Researcher: The target is a DUF4158 domain-containing protein from Bacillaceae.

Target sequence: MPDELKLIQTKRGDTKLGFAVLFKFFQCEARFPYHKNEIPKSLIHYLAKQLFGNSDVFEQYNWTGRTISYHRTEIRNYFGFREVVNKL

Starting minibinder: SDSVPVRVTVDGRPITARLPRRFLSPETRRLLGLPAPPVPPLPPDMRRTLPVRLPNGEYIMVTFTLEQLRALREGRRVRAPPRPGYVPKPPDQ

Here is the predicted structure of the unmutated complex.
């Protein structure tokens, strides 16, 4: 998508790959990963090749900070989803 | 139309349901034989969890393998156990 690629390109270089991984994971799984180990390495390499050619930058993404919280909200809003409470 | 009919079995009952186009990634559209912008394909080990609209208007989330997406493209029935997750907001809201 031109629009999704434009959105990803607005992110800083040190958060761009992490955002892209969250974006495509949500697009494919309709949820965010519960922890970074859940993310297929093939997805990280796929996106790194398109953006940088270096997947090591992914390890610099902060999985417990305000940046990932803003990114999750932005992605949910982009796709028009809302979180389900009391699942199961 | 704005959705694709899919044949699914939900809790053992065969249903014709709808797969809304707005939730399909370009990669998934290509797998289903739908028009898609030019993007590289996702790695083949990625599965697809998609909202499926039931006849009563409710959504369930279904995870499809590549083989199951090919079956849907061919009009075949796919077993669709419900999964927890995010749900779509109503259209245009």
């Amino acid at each position: 998508m031109p629009d999704e690629l434009k959105l990803i390109q607005t992110k800083r270089g040190d958060t761009k790959l992490g955002f892209a991984v969250l974006f495509k994971f949500f697009q494919c799984e309709a949820r965010f990963p519960y922890h970074k180990n859940e993310i297929p390495k093939s997805l990280i390499h796929y996106l790194a090749k398109q953006l940088f050619g270096n997947s090591d930058v992914f390890e610099q993404y902060n999985w417990t900070g305000r940046t990932i919280s803003y990114h999750r909200t932005e992605i949910r809003n982009y796709f028009g989803f809302r979180e389900v409470v009391n699942k199961l | 139309s704005d959705s694709v009919p899919v044949r699914v079995t939900v809790d053992g009952r065969p249903i014709t349901a709808r797969l809304p186009r707005r939730f399909l990634s370009p990669e998934t559209r290509r797998l289903l034989g739908l028009p898609a912008p030019p993007v590289p394909p996702l790695p083949p080990d990625m599965r697809r969890t998609l909202p499926v609209r039931l006849p009563n208007g409710e959504y369930i989330m279904v995870t499809f393998t590549l083989e199951q997406l090919r079956a849907l493209r061919e009009g075949r029935r796919v077993r669709a156990p419900p999964r927890p997750g995010y749900v779509p907001k109503p259209p245009d809201q």

Modeller: All structures and effects on binding here are a model's predictions, presumably reasonable guesses but not measurements.

Researcher: The first trial mutates the binder with S25L/E27D/R48K. What happens?

Modeller: It is predicted to be very damaging. Originally, binder Ser25 rests against target Gln27, binder Glu27 forms a salt bridge with target Lys24, and binder Arg48 grazes target Cys28. The variant has no reliable placement. The shorter aspartate might miss the lysine, but any of the mutations could be responsible.

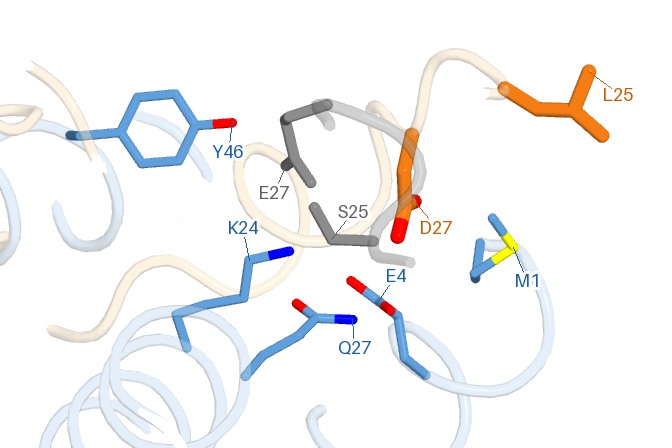
S25L/E27D laid onto the earlier pose, with old side chains gray, new ones orange, and target residues including Lys24 and Gln27 blue. Here and below, any dashes link polar atoms that lie close in one sampled model; only those that persist from model to model count as bonds in the text.

Researcher: What about P26L/P90D on the starting design?

Modeller: The calculation favors it, and it becomes the best design so far. In the binder's first helix, Pro26 only brushes target Glu4 and Gln27, whereas leucine nestles against target Pro2 and Leu5. Binder Phe23 also gains target Phe79, and binder Thr49 adds a hydrogen bond to the backbone of target Cys28. Position 90 has no lasting contact either way, so leucine's hydrophobic reach is the likelier explanation, though it isn't tested alone.

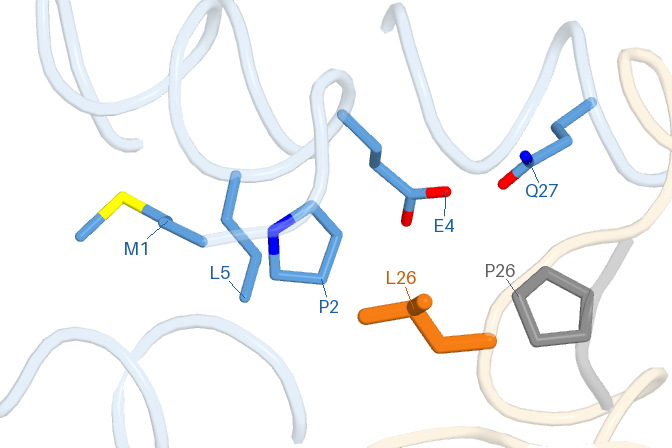
P26L beside target Pro2, Glu4 and Leu5.

Researcher: With those carried forward, how does F23L/E27H/R47Q fare?

Modeller: It is strongly disfavored. Beforehand, binder Phe23 lies against target Phe79 and Phe81, binder Glu27 bonds to target Lys24 and Tyr46, and binder Arg47 touches target Glu29. No convincing complex emerges afterward, perhaps because both an aromatic ring and favorable charges are removed.

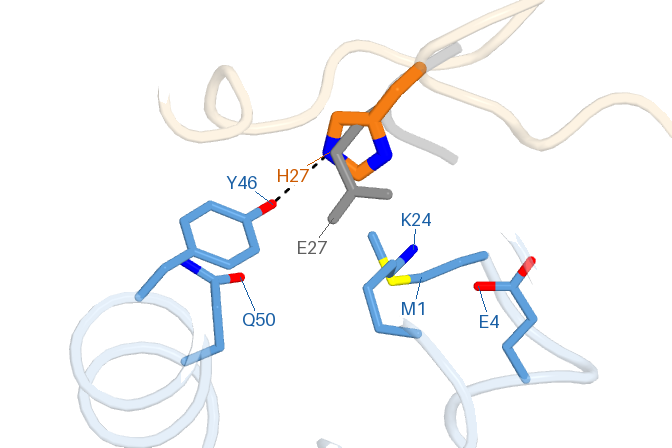
E27H near target Glu4, Lys24 and Tyr46.

Researcher: And L26R/P43V?

Modeller: That pair is predicted to be very harmful, leaving the binder's position uncertain. Arginine brings a charge to where binder Leu26 meets the target's nonpolar Pro2 and Leu5. Valine may loosen the loop where binder Pro43 sits on target Ser42 and Tyr46.

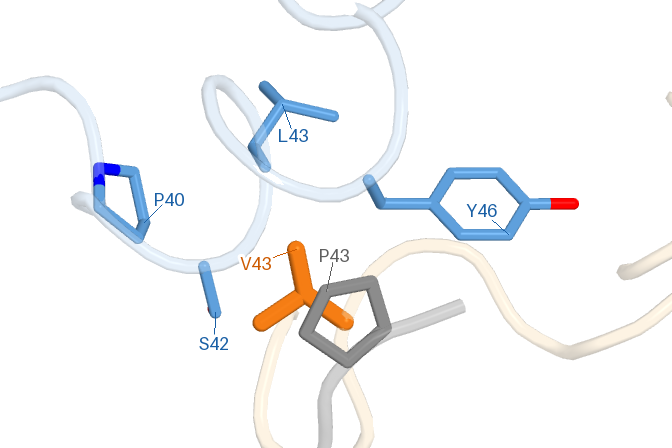
P43V with target Ser42, Leu43 and Tyr46.

Researcher: What does R22M/F23Y do?

Modeller: The calculation strongly disfavors it. Binder Arg22 skims target Phe79, while methionine finds no regular partner. Binder Tyr23 keeps target Phe81 but loses Phe79, possibly because its hydroxyl suits this oily patch poorly. The salt bridge from binder Glu27 to target Lys24 disappears too.

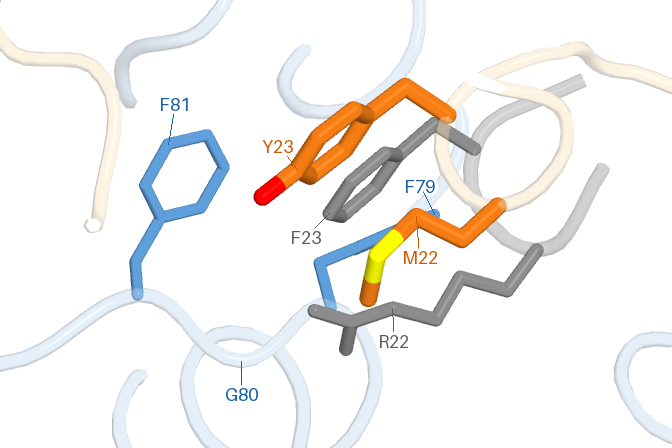
R22M/F23Y beside target Phe79, Gly80 and Phe81.

Researcher: How about E27S/P40K/M46F?

Modeller: It is predicted to be highly damaging, with no dependable pose. Serine cannot reproduce binder Glu27's salt bridge. Binder Pro40 normally leans on target Tyr46 and Gln50, and binder Met46 on target Cys28, Pro40 and Leu43. A charged lysine and a rigid phenylalanine may fit those places badly.

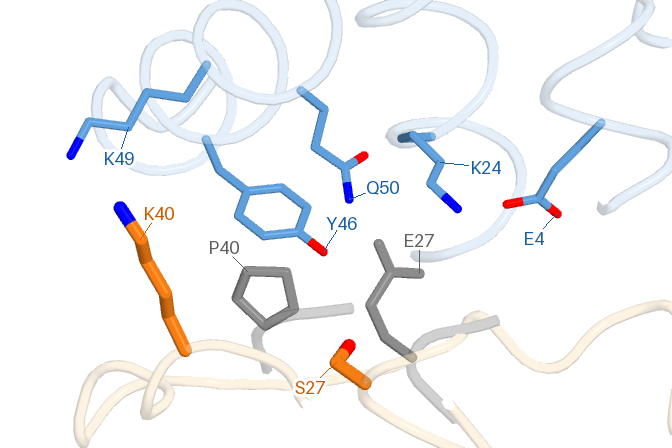
E27S/P40K near target Lys24, Tyr46 and Lys49.

Researcher: The next trial is E27R/L42F.

Modeller: This is heavily disfavored, and the new contacts can't be trusted. Arginine puts a positive charge where binder Glu27 pairs with target Lys24, suggesting repulsion. Phenylalanine may also crowd the space binder Leu42 occupies against target Lys24 and Tyr46.

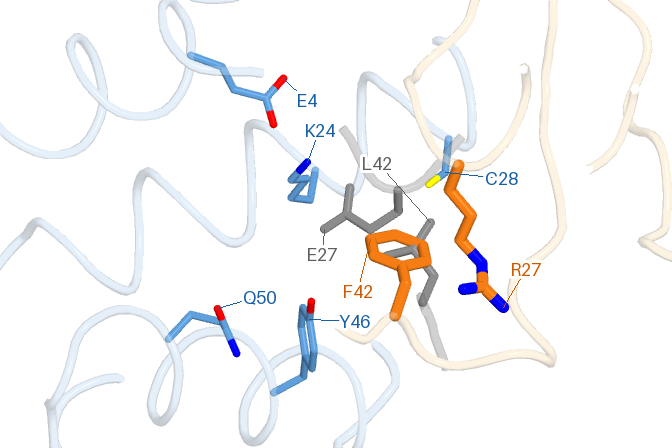
E27R/L42F with target Lys24, Cys28 and Tyr46.

Researcher: What comes of R48K/T49A, in the binder's third strand?

Modeller: It is predicted to be harmful. Binder Lys48 contacts target Cys28 more fully than arginine does. Binder Ala49 retains the backbone pairing with that cysteine and the packing against target Glu29 and Ala30, but lacks the hydroxyl for threonine's extra hydrogen bond. That loss, along with lost packing on target Phe79 and Leu5, may outweigh the gains.

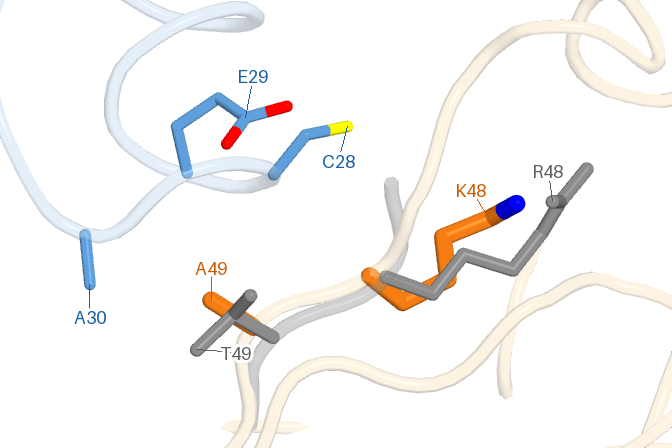
R48K/T49A alongside target Cys28, Glu29 and Ala30.

Researcher: And E27F/D45L/T49R?

Modeller: The calculation disfavors it by a wide margin and yields no clear arrangement. Each mutation removes a side chain making a polar bond: binder Glu27 to target Lys24 and Tyr46, binder Asp45 to target Ser42, and binder Thr49 to target Cys28. Their costs can't be separated.

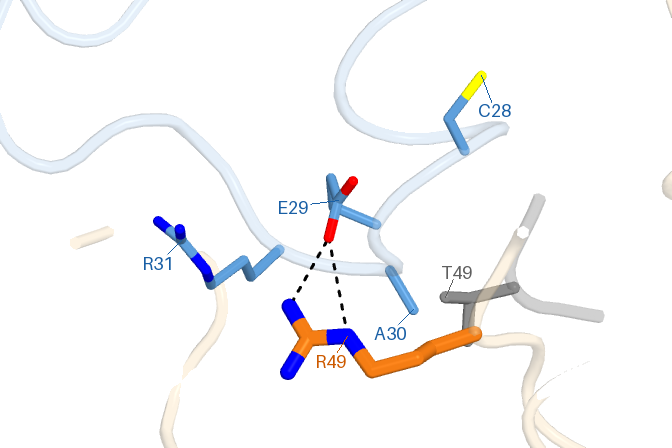
T49R near target Cys28, Glu29, Ala30 and Arg31.

Researcher: What is the prediction for R47L/K89I?

Modeller: It is expected to be very damaging, with no credible docking. Binder Arg47 lies against target Glu29, so leucine may forfeit an electrostatic attraction. Binder Lys89 bonds to target Gly80 through its backbone, which isoleucine could also do, so that contact explains little.

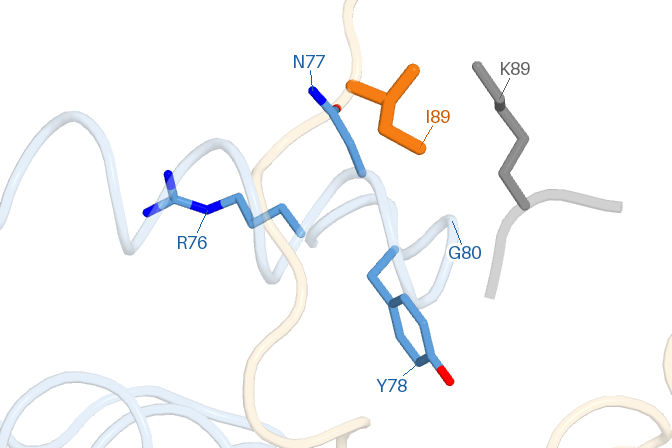
K89I laid onto the earlier pose, near target Arg76, Tyr78 and Gly80.

Researcher: How does L26I/L42V compare?

Modeller: It is strongly disfavored. Binder Ile26 keeps target Pro2 and Leu5 and adds Glu4. However, binder Val42 hardly reaches target Tyr46, whereas leucine contacts both it and Lys24. Thinner packing there, with nothing to replace it, is a plausible cause.

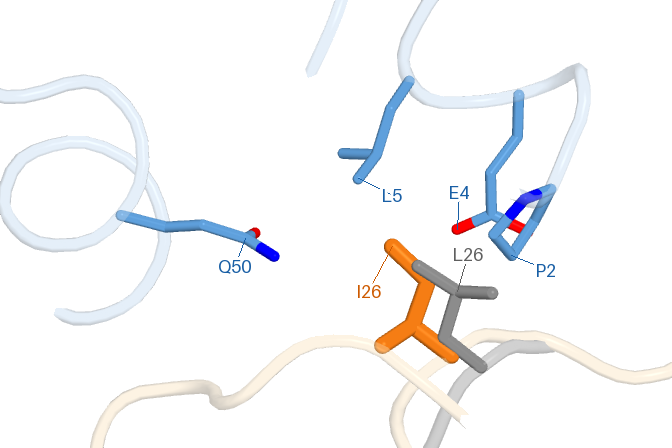
L26I beside target Pro2, Glu4 and Leu5.

Researcher: What about L26P/V39A/Q68A?

Modeller: This trial is predicted to be damaging. Restoring binder Pro26 gives up target Pro2 and Leu5, and binder Thr49's extra hydrogen bond goes too. Binder Ala39 loses valine's faint touch on target Tyr46 and Gln50, while position 68 stays out of contact. This supports a role for Leu26 without isolating it.

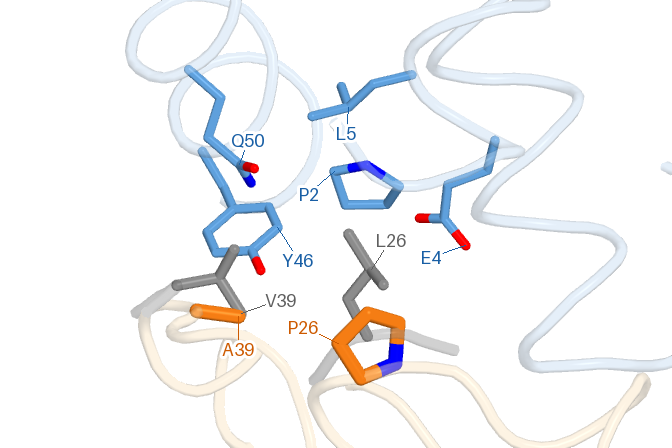
L26P/V39A with target Pro2, Leu5, Tyr46 and Gln50.

Researcher: And L42P/R48F/V87K?

Modeller: It is predicted to be highly advantageous and becomes the best design so far. Where binder Arg48 only grazes target Cys28, phenylalanine spreads across target Lys24, Gln27 and Cys28. Binder Pro42 holds target Tyr46 but releases Lys24. Binder Lys87, like valine, pairs with the backbone of target Arg82 and touches Val84.

The new ring may cover surface that position 42 vacates, which would explain why a smaller residue is acceptable there now, though the credit belongs to the set. Elsewhere, binder Leu26 gains a backbone hydrogen bond to target Glu4, while binder Pro40 and Asp45 lose their hydrogen bonds.

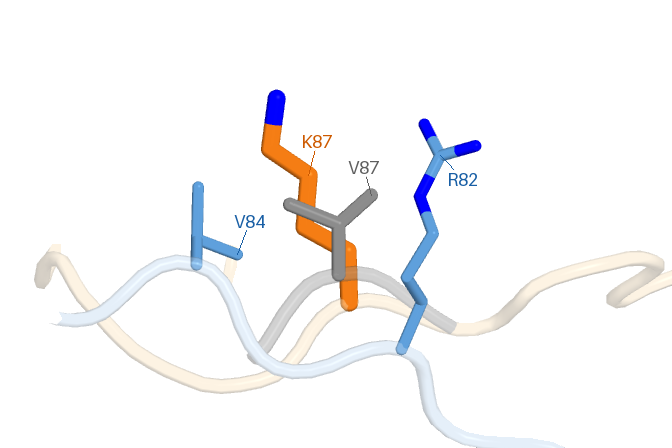
V87K beside target Arg82 and Val84.

Researcher: Building on that design, what does R29K/N56G/D92S do?

Modeller: It is predicted to be helpful, giving a new best design so far. None of these positions consistently touches the target, before or after. Binder Pro51 gains target Phe81, while binder Arg22 loses a hydrogen bond to target Phe79 and binder Pro37 leaves target Leu5. The contacts don't clearly explain the improvement.

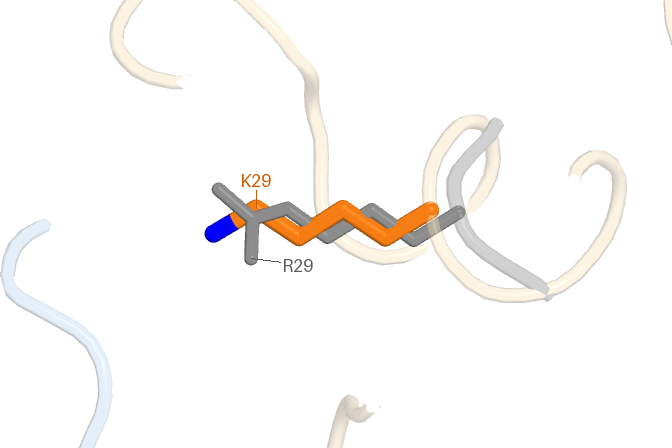
R29K, with no target residue close enough to draw.

Researcher: Keeping those, what happens with E27K/V39S/Y86F?

Modeller: The calculation strongly disfavors it and cannot place the binder with confidence. Binder Lys27 would probably repel target Lys24. Serine replaces binder Val39, which brushes target Tyr46 and Gln50, and phenylalanine removes the hydroxyl from binder Tyr86, which rests on target Phe26 and Phe81. Charge reversal is the natural suspect, but remains unproven.

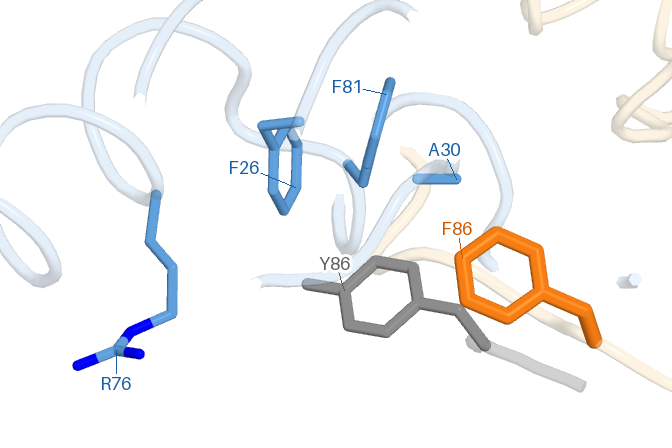
Y86F laid onto the earlier pose, near target Phe26, Arg76 and Phe81.

Researcher: How does P51V/K89Q fare?

Modeller: It is predicted to be very harmful. Binder Pro51 contacts target Phe81, and binder Lys89 target Arg82, but neither replacement holds on to the target. Binder Phe23 also loses target Phe79, suggesting a wider disturbance around the aromatic patch.

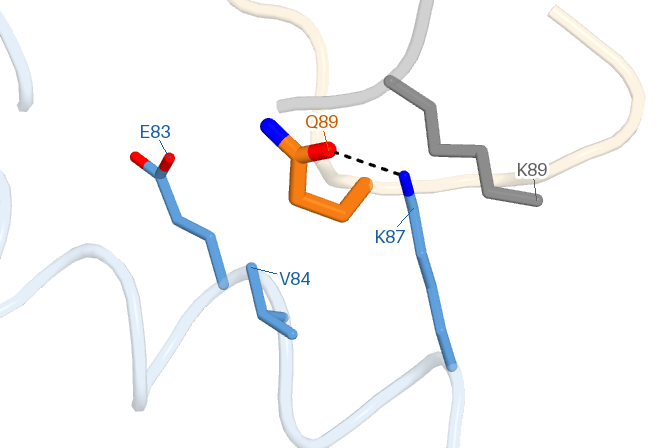
K89Q with the old binder laid onto the new pose, near target Glu83, Val84 and Lys87.

Researcher: And M46V/E58Y/Y86W?

Modeller: It is heavily disfavored. Binder Met46 reaches target Lys24, Cys28 and Tyr46, whereas valine only skims target Cys28 and Leu43. Binder Trp86 loses tyrosine's contacts with target Phe26 and Phe81, and position 58 remains uninvolved. Valine may be too short and tryptophan too bulky.

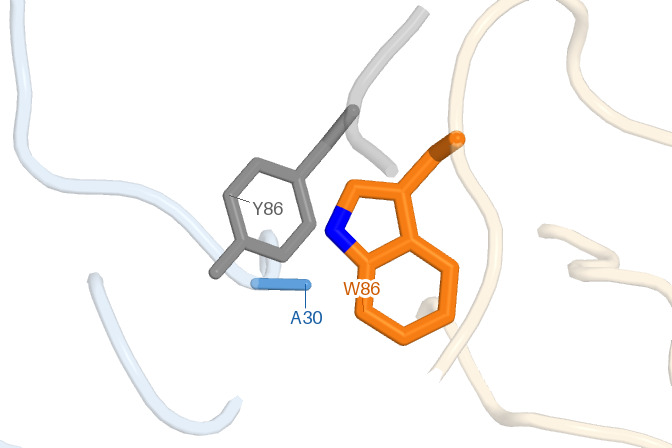
Y86W with the old binder laid onto the new pose, near target Ala30.

Researcher: Which design is best overall?

Modeller: The one combining P26L/P90D, L42P/R48F/V87K and R29K/N56G/D92S. The calculation strongly favors it over the start and is confident of its interface.

Final sequence: SDSVPVRVTVDGRPITARLPRRFLSLETKRLLGLPAPPVPPPPPDMRFTLPVRLPGGEYIMVTFTLEQLRALREGRRVRAPPRPGYKPKDPSQ

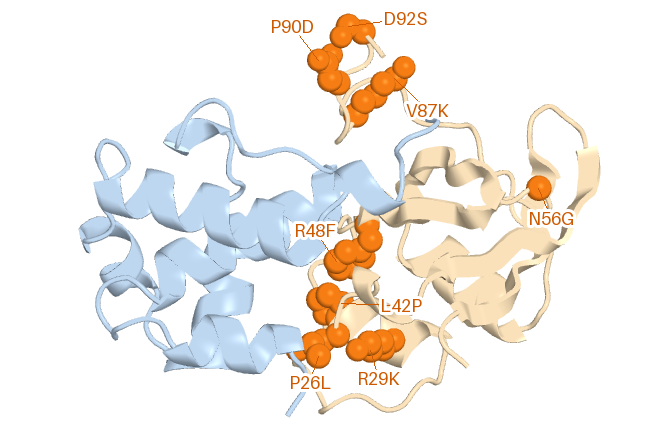
The final complex, with the target pale blue, the binder pale orange and side chains differing from the start as orange spheres.

Researcher: What does this target want from a binder?

Modeller: The predictions favor nonpolar packing around a few polar anchors. Binder Glu27 supplies an acid for target Lys24 and Tyr46. Binder Thr49 offers both backbone and hydroxyl to target Cys28, and binder Arg47 and Arg83 complement target Glu29.

Around these, they favor leucine at binder position 26 for target Pro2 and Leu5, and a long methionine at 46 and an aromatic ring at 48 for target Lys24 and Cys28. Binder prolines 40, 42 and 43 surround target Tyr46, while the rings of binder Phe23, Pro51, Tyr86 and Pro88 gather on target Phe81.

Avoid replacing binder Glu27, since every variant doing so loses a reliable pose, even with aspartate. Also avoid removing binder Thr49's hydroxyl, charging position 26, shortening Met46 or altering the rings around target Phe81. Because the mutations all come in groups, these preferences for single positions remain inferences.